Minibinder design against a plant Alba-like domain protein

The target was a DNA/RNA-binding protein Alba-like domain-containing protein from Viridiplantae.

Target sequence: MAQEPEKVAAEQGANAAGESGDKKDEHAARIQVSLGKKPLFFYVNLAKKLMQQHGEVQLSALGFAMSNMVSVAEILKKEKLAVEKRLTTSIDTLSDQGRPRPVRKPKMEIVLVKSDTFDEIMAAEKAAADKAAAEEAAKEGADKKAADGAAKAES

Starting binder: SEREREALEIIRQFLFALLKAIREVRRSGASSPASRSIEAALIRQAEEWVEIYLEAMREEARQ

Co-folded model of the target and the binder:
């Protein structure tokens, strides 16, 4: 749960994710991948959401976070959800409020676009999730009735 | 100069981060065609930054 403060303090990756609650059209969905405590699948799931709504997502990482960003991109490509469109590197110049001198940090960005199979795979995942949720609800109801009527669902 | 050394240090750390990313793709994606695409892009970026680093070193040496 400490990800949000670190995300706010670290390069505004949370800023893109927070803004992406709406998935704005012009800004291109952006995710700052950090070395923080967040698991890789946090970024994977966020990227899937942004690609679904915008058609693409831009991952960015500073310094050693590049390895985590590449792992996120690799997972998405191995699941056949994304294709890389562009990978760029640069030295980013940051201006801190409390200092007169700008800070330079190495930066990598990768643009991922929806694969040809993205919509199909996401629809299948949603259908499976909906079916599992319905089965769970049915089991929960049957378990309660079994407690009341002593009848148990047998199949 | 000290600023030129600082710039070289940042580029060097960048190259290490790129190399670590390449090793990670190779380790986790092995023979996957999708992973090879990312690996190829990372290698191209690393080659470009090596050239940038070498040019920066030549410029520092001329000082």
């Amino acid at each position: 749960m400490a990800q949000e403060p670190e995300k706010v303090a670290a390069e505004q990756g949370a800023n893109a994710a927070g803004e992406s609650g709406d998935k704005k059209d012009e800004h291109a969905a952006r995710i700052q991948v950090s070395l923080g405590k967040k698991p890789l699948f946090f970024y994977v799931n966020l990227a899937k959401k942004l690609m679904q709504q915008h058609g693409e997502v831009q991952l960015s990482a500073l310094g050693f976070a590049m390895s985590n960003m590449v792992s996120v991109a690799e997972i998405l490509k191995k699941e056949k959800l994304a294709v890389e469109k562009r990978l760029t590197t640069s030295i980013d110049t940051l201006s801190d409020q409390g200092r007169p001198r700008p800070v330079r940090k190495p930066k990598m960005e990768i643009v991922l676009v929806k694969s040809d199979t993205f919509d199909e795979i996401m629809a299948a995942e949603k259908a499976a999730a909906d079916k599992a949720a319905a089965e769970e609800a049915a089991k929960e109801g049957a378990d309660k009735k079994a407690a009341d009527g002593a009848a148990k669902a047998e199949s | 100069s000290e600023r030129e050394r600082e710039a070289l240090e940042i580029i060097r750390q960048f190259l290490f981060a790129l190399l670590k990313a390449i090793r990670e793709v190779r380790r986790s994606g092995a023979s996957s065609p999708a992973s090879r695409s990312i690996e190829a892009a990372l290698i191209r970026q690393a080659e470009e930054w090596v050239e940038i680093y070498l040019e920066a070193m030549r410029e520092e040496a001329r000082q």

All structures were computed, and the effect of each replacement was inferred from those predictions rather than measured.

1. The binder carrying p.Ile10Leu + p.Ala17Leu was predicted to bind more tightly than the start and became the reference. The start had no reliable docked arrangement. Now, in the binder's first helix, Leu10 lay against target Ile91, Arg104, Lys105 and Pro106, and Leu17 against target Gly63, Phe64, Met66 and Pro106. Covering this nonpolar surface plausibly helped, though neither replacement was tested alone.

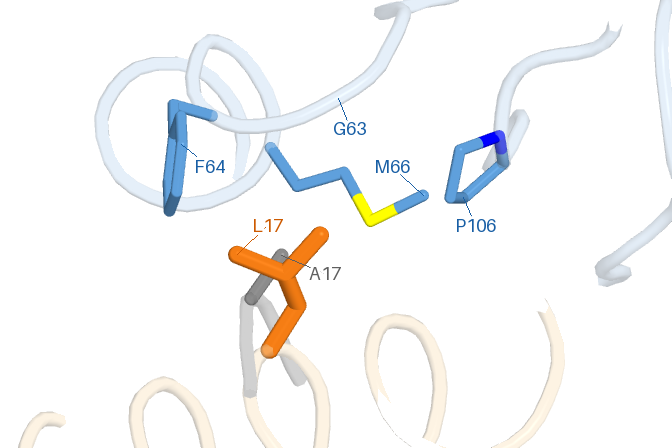
Close-up of p.Ala17Leu by target Gly63, Phe64, Met66 and Pro106, with the old side chain gray, the new one orange and target residues blue. In every panel, a dashed line is a polar contact in that particular model; only those that persist from model to model count as bonds in the text.

2. p.Ala34Phe was predicted to be neutral, so the reference stayed. In the second helix, Ala34 had touched target Lys77 and hydrogen-bonded to it through the backbone. Phe34 lost that bond but rested on target Lys77 and Lys80, while binder Ser37 gained a bond to target Lys77. The gains and loss may have cancelled.

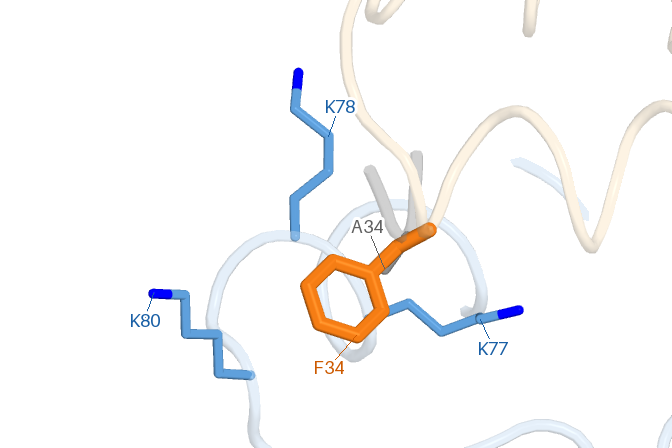
p.Ala34Phe beside target Lys77, Lys78 and Lys80.

3. With p.Leu17Asp + p.Leu18Gln + p.Ile38Gly, the binder was predicted to bind far more weakly, and the set was dropped. No dependable complex remained. Leu17 had covered the patch around target Phe64, Leu18 had grazed target Thr89 and Met108, and Ile38 had leaned on target Lys77. Burying a charge is costly and glycine destabilizes helices, so either could have contributed.

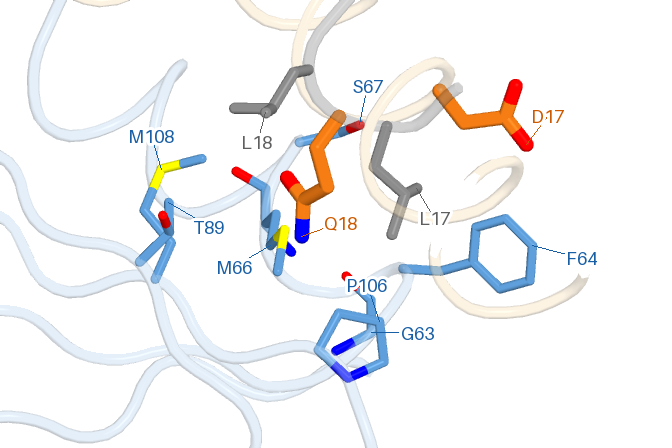
p.Leu17Asp + p.Leu18Gln laid onto the earlier pose, near target Phe64, Met66, Thr89 and Met108.

4. p.Ser32Arg was predicted to be beneficial and was kept. Neither side chain at this loop position held a steady contact with the target. Elsewhere, binder Ser37 gained a hydrogen bond to target Lys77 and binder Ile38 reached target Ala73, while binder Gln45 lost a bond to the backbone of target Thr89. These contacts did not clearly explain the gain.

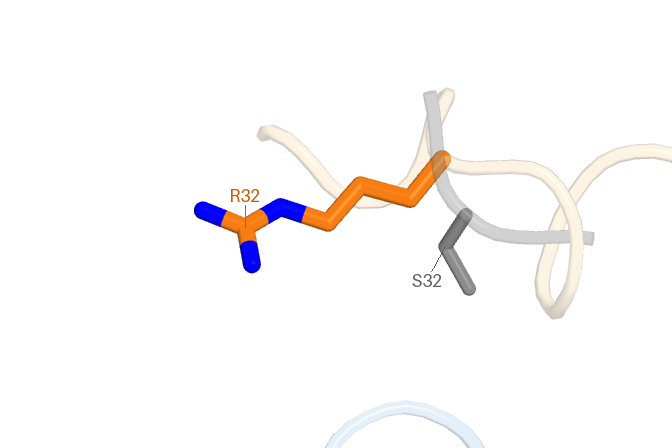
p.Ser32Arg, with no target residue close enough to draw.

5. Tighter binding was predicted for p.Gln13Glu + p.Leu17Ser + p.Ser28Arg + p.Ile38Leu, which became the reference. Glu13 kept its predecessor's contact with target Pro106 and added a salt bridge to target Lys105. Ser17 covered less than leucine but hydrogen-bonded to the backbone of target Gly63, so a large hydrophobe was not essential there. Where Ser28 had hardly reached the target, Arg28 bonded to target Ser71 and lay along Glu74 and Ile75. Leu38 traded target Ala73 and Lys77 for Val70 and Glu74. The credit could not be divided.

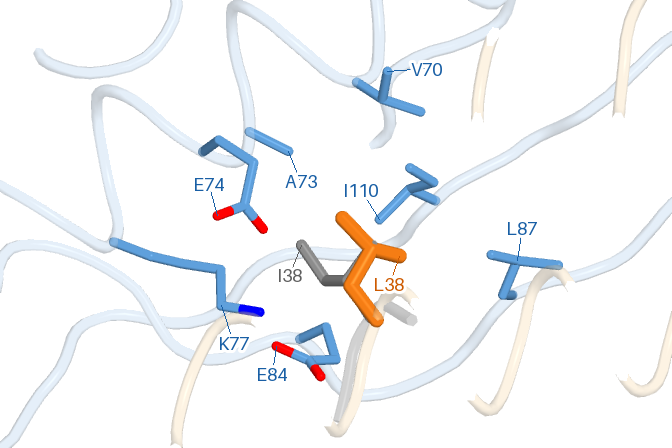
p.Ile38Leu among target Val70, Ala73, Glu74, Lys77 and Glu84.

6. The set p.Phe16Met + p.Ser35Gln + p.Ser37Ala + p.Leu38Val was predicted to be strongly deleterious and was discarded. The model no longer placed the binder with confidence. Phe16 had only brushed target Phe64, but Ser35 and Ser37 had hydrogen-bonded to target Glu74 and Glu84, and Leu38 had sat against target Val70. Alanine has no hydroxyl and valine is shorter than leucine, so the second helix may have lost its hold.

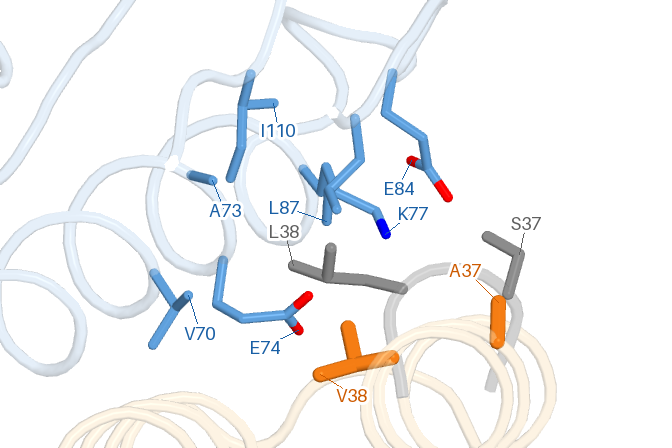
p.Leu38Val + p.Ser37Ala laid onto the earlier pose, near target Val70, Glu74 and Glu84.

7. p.Leu10Ile + p.Phe16Trp + p.Leu18Glu + p.Arg28Leu was predicted to bind much more weakly and was not kept. No credible docking survived. Leu10 had packed by target Ile91, while Phe16 and Leu18 had made only glancing contacts. Leu28 could not reproduce arginine's bond to target Ser71, and Glu18 would have brought charge near target Met66 and Met108, both plausible costs.

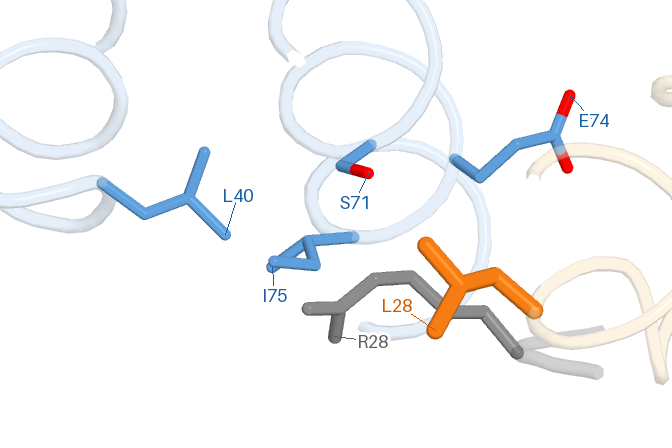
p.Arg28Leu with target Leu40, Ser71, Glu74 and Ile75.

8. For p.Leu10Glu + p.Val25Phe + p.Arg28Thr, the prediction was far weaker binding, and the reference stood. The binder's placement became uncertain. Glu10 removed a nonpolar partner for target Ile91 and Pro106, Phe25 may have crowded the space valine had filled against target Val70 and Glu74, and Thr28 lacked arginine's reach toward target Ser71.

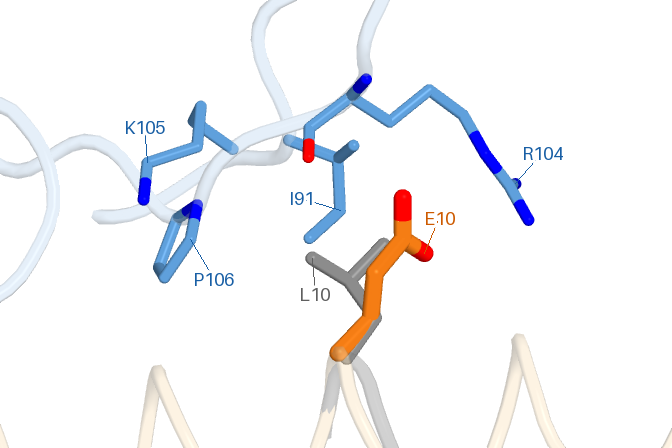
p.Leu10Glu laid onto the earlier pose, by target Ile91, Arg104, Lys105 and Pro106.

9. p.Lys20Arg + p.Glu24Tyr + p.Arg28Asn + p.Leu42Asn was predicted to be highly deleterious and was rejected. It gave no trustworthy complex. Lys20 had touched target Phe64, Glu24 and Arg28 had both hydrogen-bonded to target Ser71, and Leu42 had packed against target Leu87 and Met108. With polar and nonpolar contacts disturbed together, no single cause could be assigned.

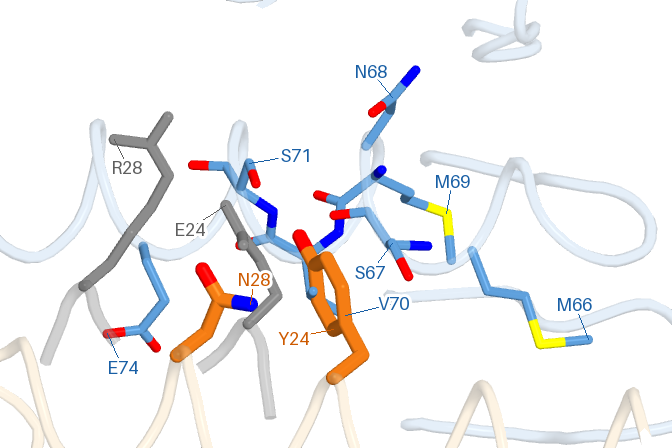
p.Glu24Tyr + p.Arg28Asn laid onto the earlier pose, near target Ser67, Val70, Ser71 and Glu74.

10. On its own, p.Leu42Ala was predicted to weaken binding greatly, and leucine was retained. This one truncation in the second helix left no reliable docking. Alanine probably could not fill the space against Leu87 and Met108 on the target's strands, which suggested that Leu42 was a hydrophobic anchor.

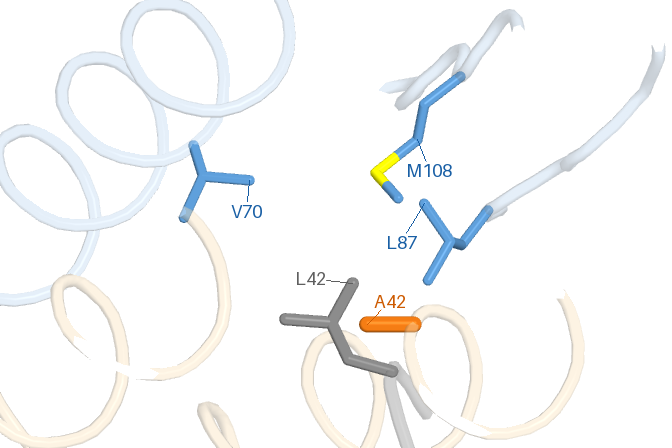
p.Leu42Ala facing target Val70, Leu87 and Met108.

11. The variant p.Arg28Ser + p.Ala34Asp + p.Gln45Tyr was predicted to bind far more weakly and was set aside. Ser28 gave up the bond to target Ser71 and only skimmed target Glu74 and Lys78. Asp34 preserved the backbone bond to target Lys77. Tyr45 exchanged a hydrogen bond to target Thr89 for one to the backbone of target Lys107 and left target Leu87. Binder Phe14 also lost target Ser90 and Ile91, suggesting a wider loosening.

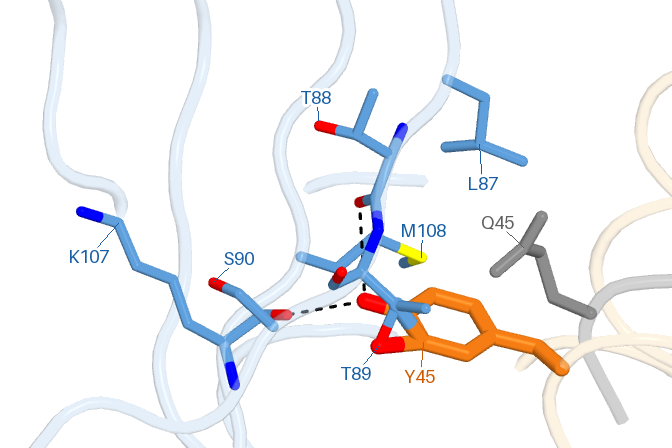
p.Gln45Tyr near target Leu87, Thr89 and Lys107.

12. p.Leu10Val + p.Lys20Met + p.Ala46Tyr was predicted to be beneficial and was carried forward. Val10 touched the same target residues as leucine had. Position 20 traded packing on target Phe64 for a backbone hydrogen bond to target Ser67, and position 46 had no steady contact before or after. Binder Arg32 no longer sat close to the like charge of target Lys78, which may have eased repulsion.

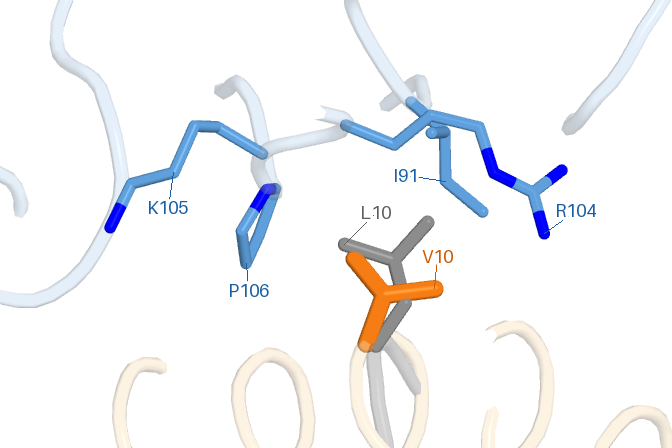
p.Leu10Val by target Ile91, Arg104, Lys105 and Pro106, with the old binder laid onto the new pose.

13. p.Phe14Met gave a binder predicted to bind more tightly, and it became the reference. In the first helix, Met14 kept phenylalanine's contacts with target Thr89, Ser90 and Pro106 but lost Met66 and Ile91. The contacts alone did not explain the improvement, though a slimmer, flexible side chain may have fitted more easily.

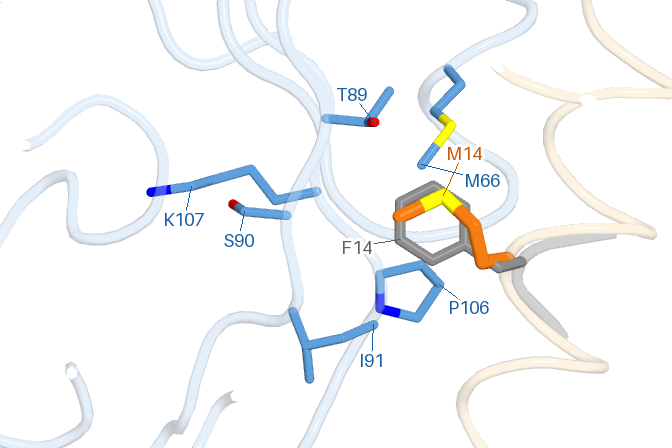
p.Phe14Met among target Met66, Thr89, Ser90, Ile91 and Pro106.

14. Weaker binding was predicted for p.Arg3Glu + p.Met14Phe + p.Arg32Ser, so the reference was unchanged. Glu3 lost a faint contact with target Arg104, and Ser32 lost the packing that arginine by then made on target Lys78. Phe14 regained target Met66 and Ile91. The result was consistent with trials 4 and 13, whose replacements it undid.

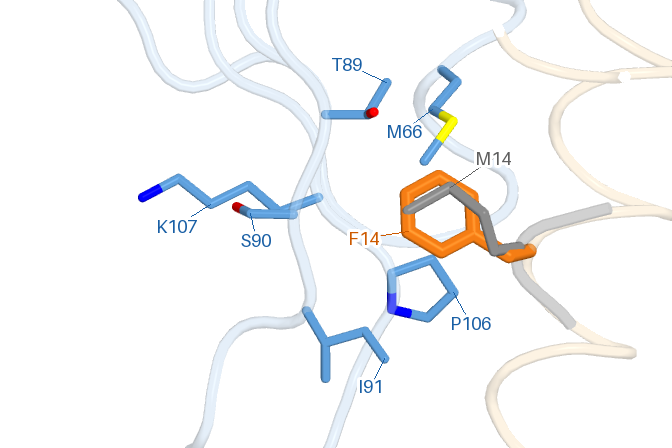
p.Met14Phe with target Met66, Thr89, Ser90, Ile91 and Pro106.

15. p.Glu6Asp + p.Met14Gln + p.Ser37His was predicted to tighten binding and was adopted. The binder shifted on the target. Asp6 lost glutamate's salt bridge to target Arg101, and Gln14 left target Thr89 and Ser90 to lie on Lys105 and Pro106. His37 kept serine's hydrogen bond to target Glu84 and added packing on target Leu87. Binder Val10 left its former site, while binder Ser17 reached target Phe64 and binder Leu18 settled on target Met66 and Pro106. The new seating may have mattered more than any one contact.

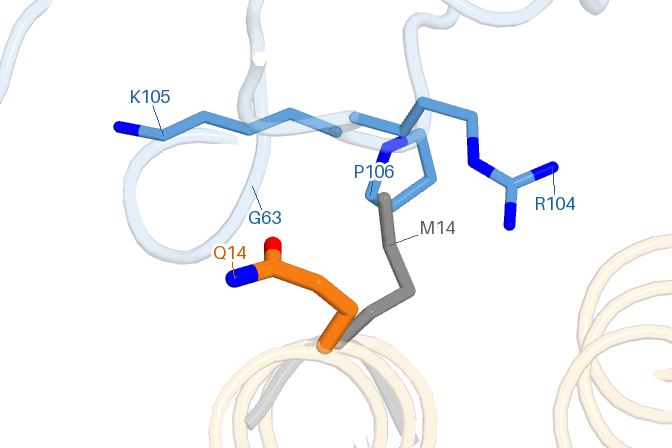
p.Met14Gln near target Gly63, Arg104, Lys105 and Pro106, with the old binder laid onto the new pose.

16. The combination p.Ala21Leu + p.Ala41Val + p.Trp49Tyr was predicted to be strongly deleterious and was dropped. Leu21 extended from target Met66 to Ser67 and Val70, and Val41 pressed on target Leu87 and Thr89 where alanine had scarcely touched. Tyr49 bonded to the backbone of target Arg104 but, of tryptophan's packing on target Ile91, Arg104, Lys105 and Pro106, kept only Pro106. The enlarged alanine positions may have wedged the surfaces apart, or the smaller ring may have covered too little.

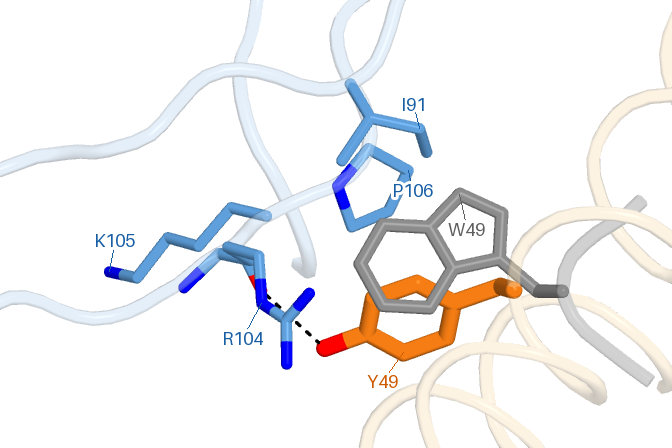
p.Trp49Tyr against target Ile91, Arg104, Lys105 and Pro106.

17. p.Gly29Ser + p.Leu42Gln + p.Glu48Ser was predicted to bind much more weakly and was not retained. No convincing complex formed. Gly29 and Glu48 had been marginal neighbours of target Glu74 and Ile91, whereas Leu42 had packed on target Met108. Given trial 10, polar Gln42 was the likeliest cause.

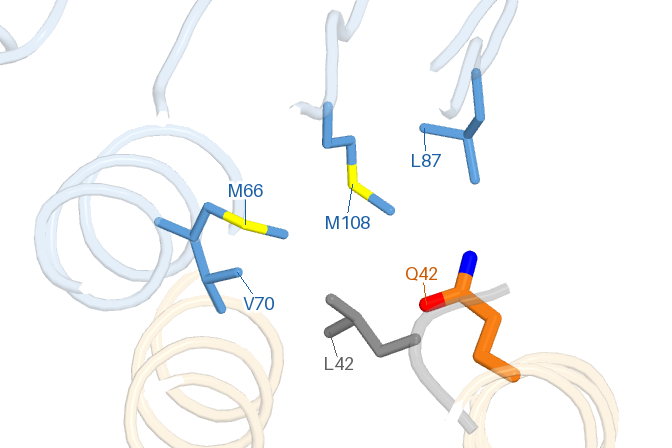
p.Leu42Gln laid onto the earlier pose, near target Met66, Val70, Leu87 and Met108.

The best design came from trial 15. It had a confidently modelled interface and was predicted to bind far more tightly than the start.

Final binder: SERERDALEVIREQLFSLLMAIREVRRRGASRPASRHLEAALIRQYEEWVEIYLEAMREEARQ

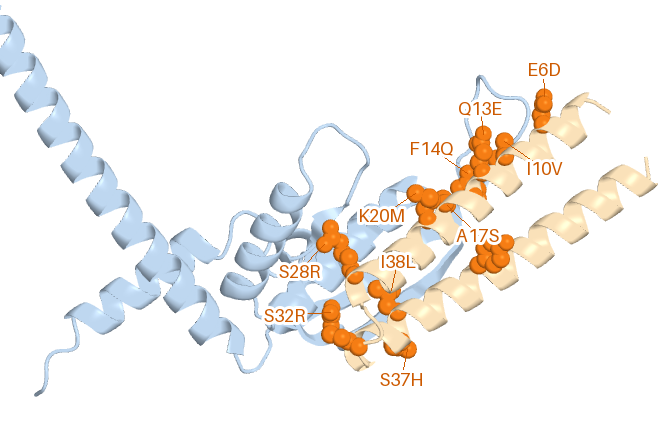
The whole final complex, with the target pale blue, the binder pale orange and side chains that differ from the start as orange spheres.

The predictions favored a nonpolar centre, with binder Leu38 and Leu42 over target Val70, Leu87, Met108 and Ile110, and binder Leu18 on target Met66 and Pro106. Leu42 had the most direct support. Binder Trp49 supplied a broad ring over target Ile91 and Arg104 to Pro106. Around this centre, the favored designs had polar side chains: binder Glu24 and Arg28 toward target Ser71 and Glu74, Ser35 toward Glu74, and His37 toward Glu84. Binder position 14 did better with methionine than phenylalanine, and arginine outperformed serine at 32.

The predictions argued against a small or polar residue at binder position 42. Less certainly, because these replacements came in groups, they disfavored acidic residues at binder positions 10, 17 and 18, shortening Arg28, Leu38 or Trp49, and adding bulk at 21, 25 or 41.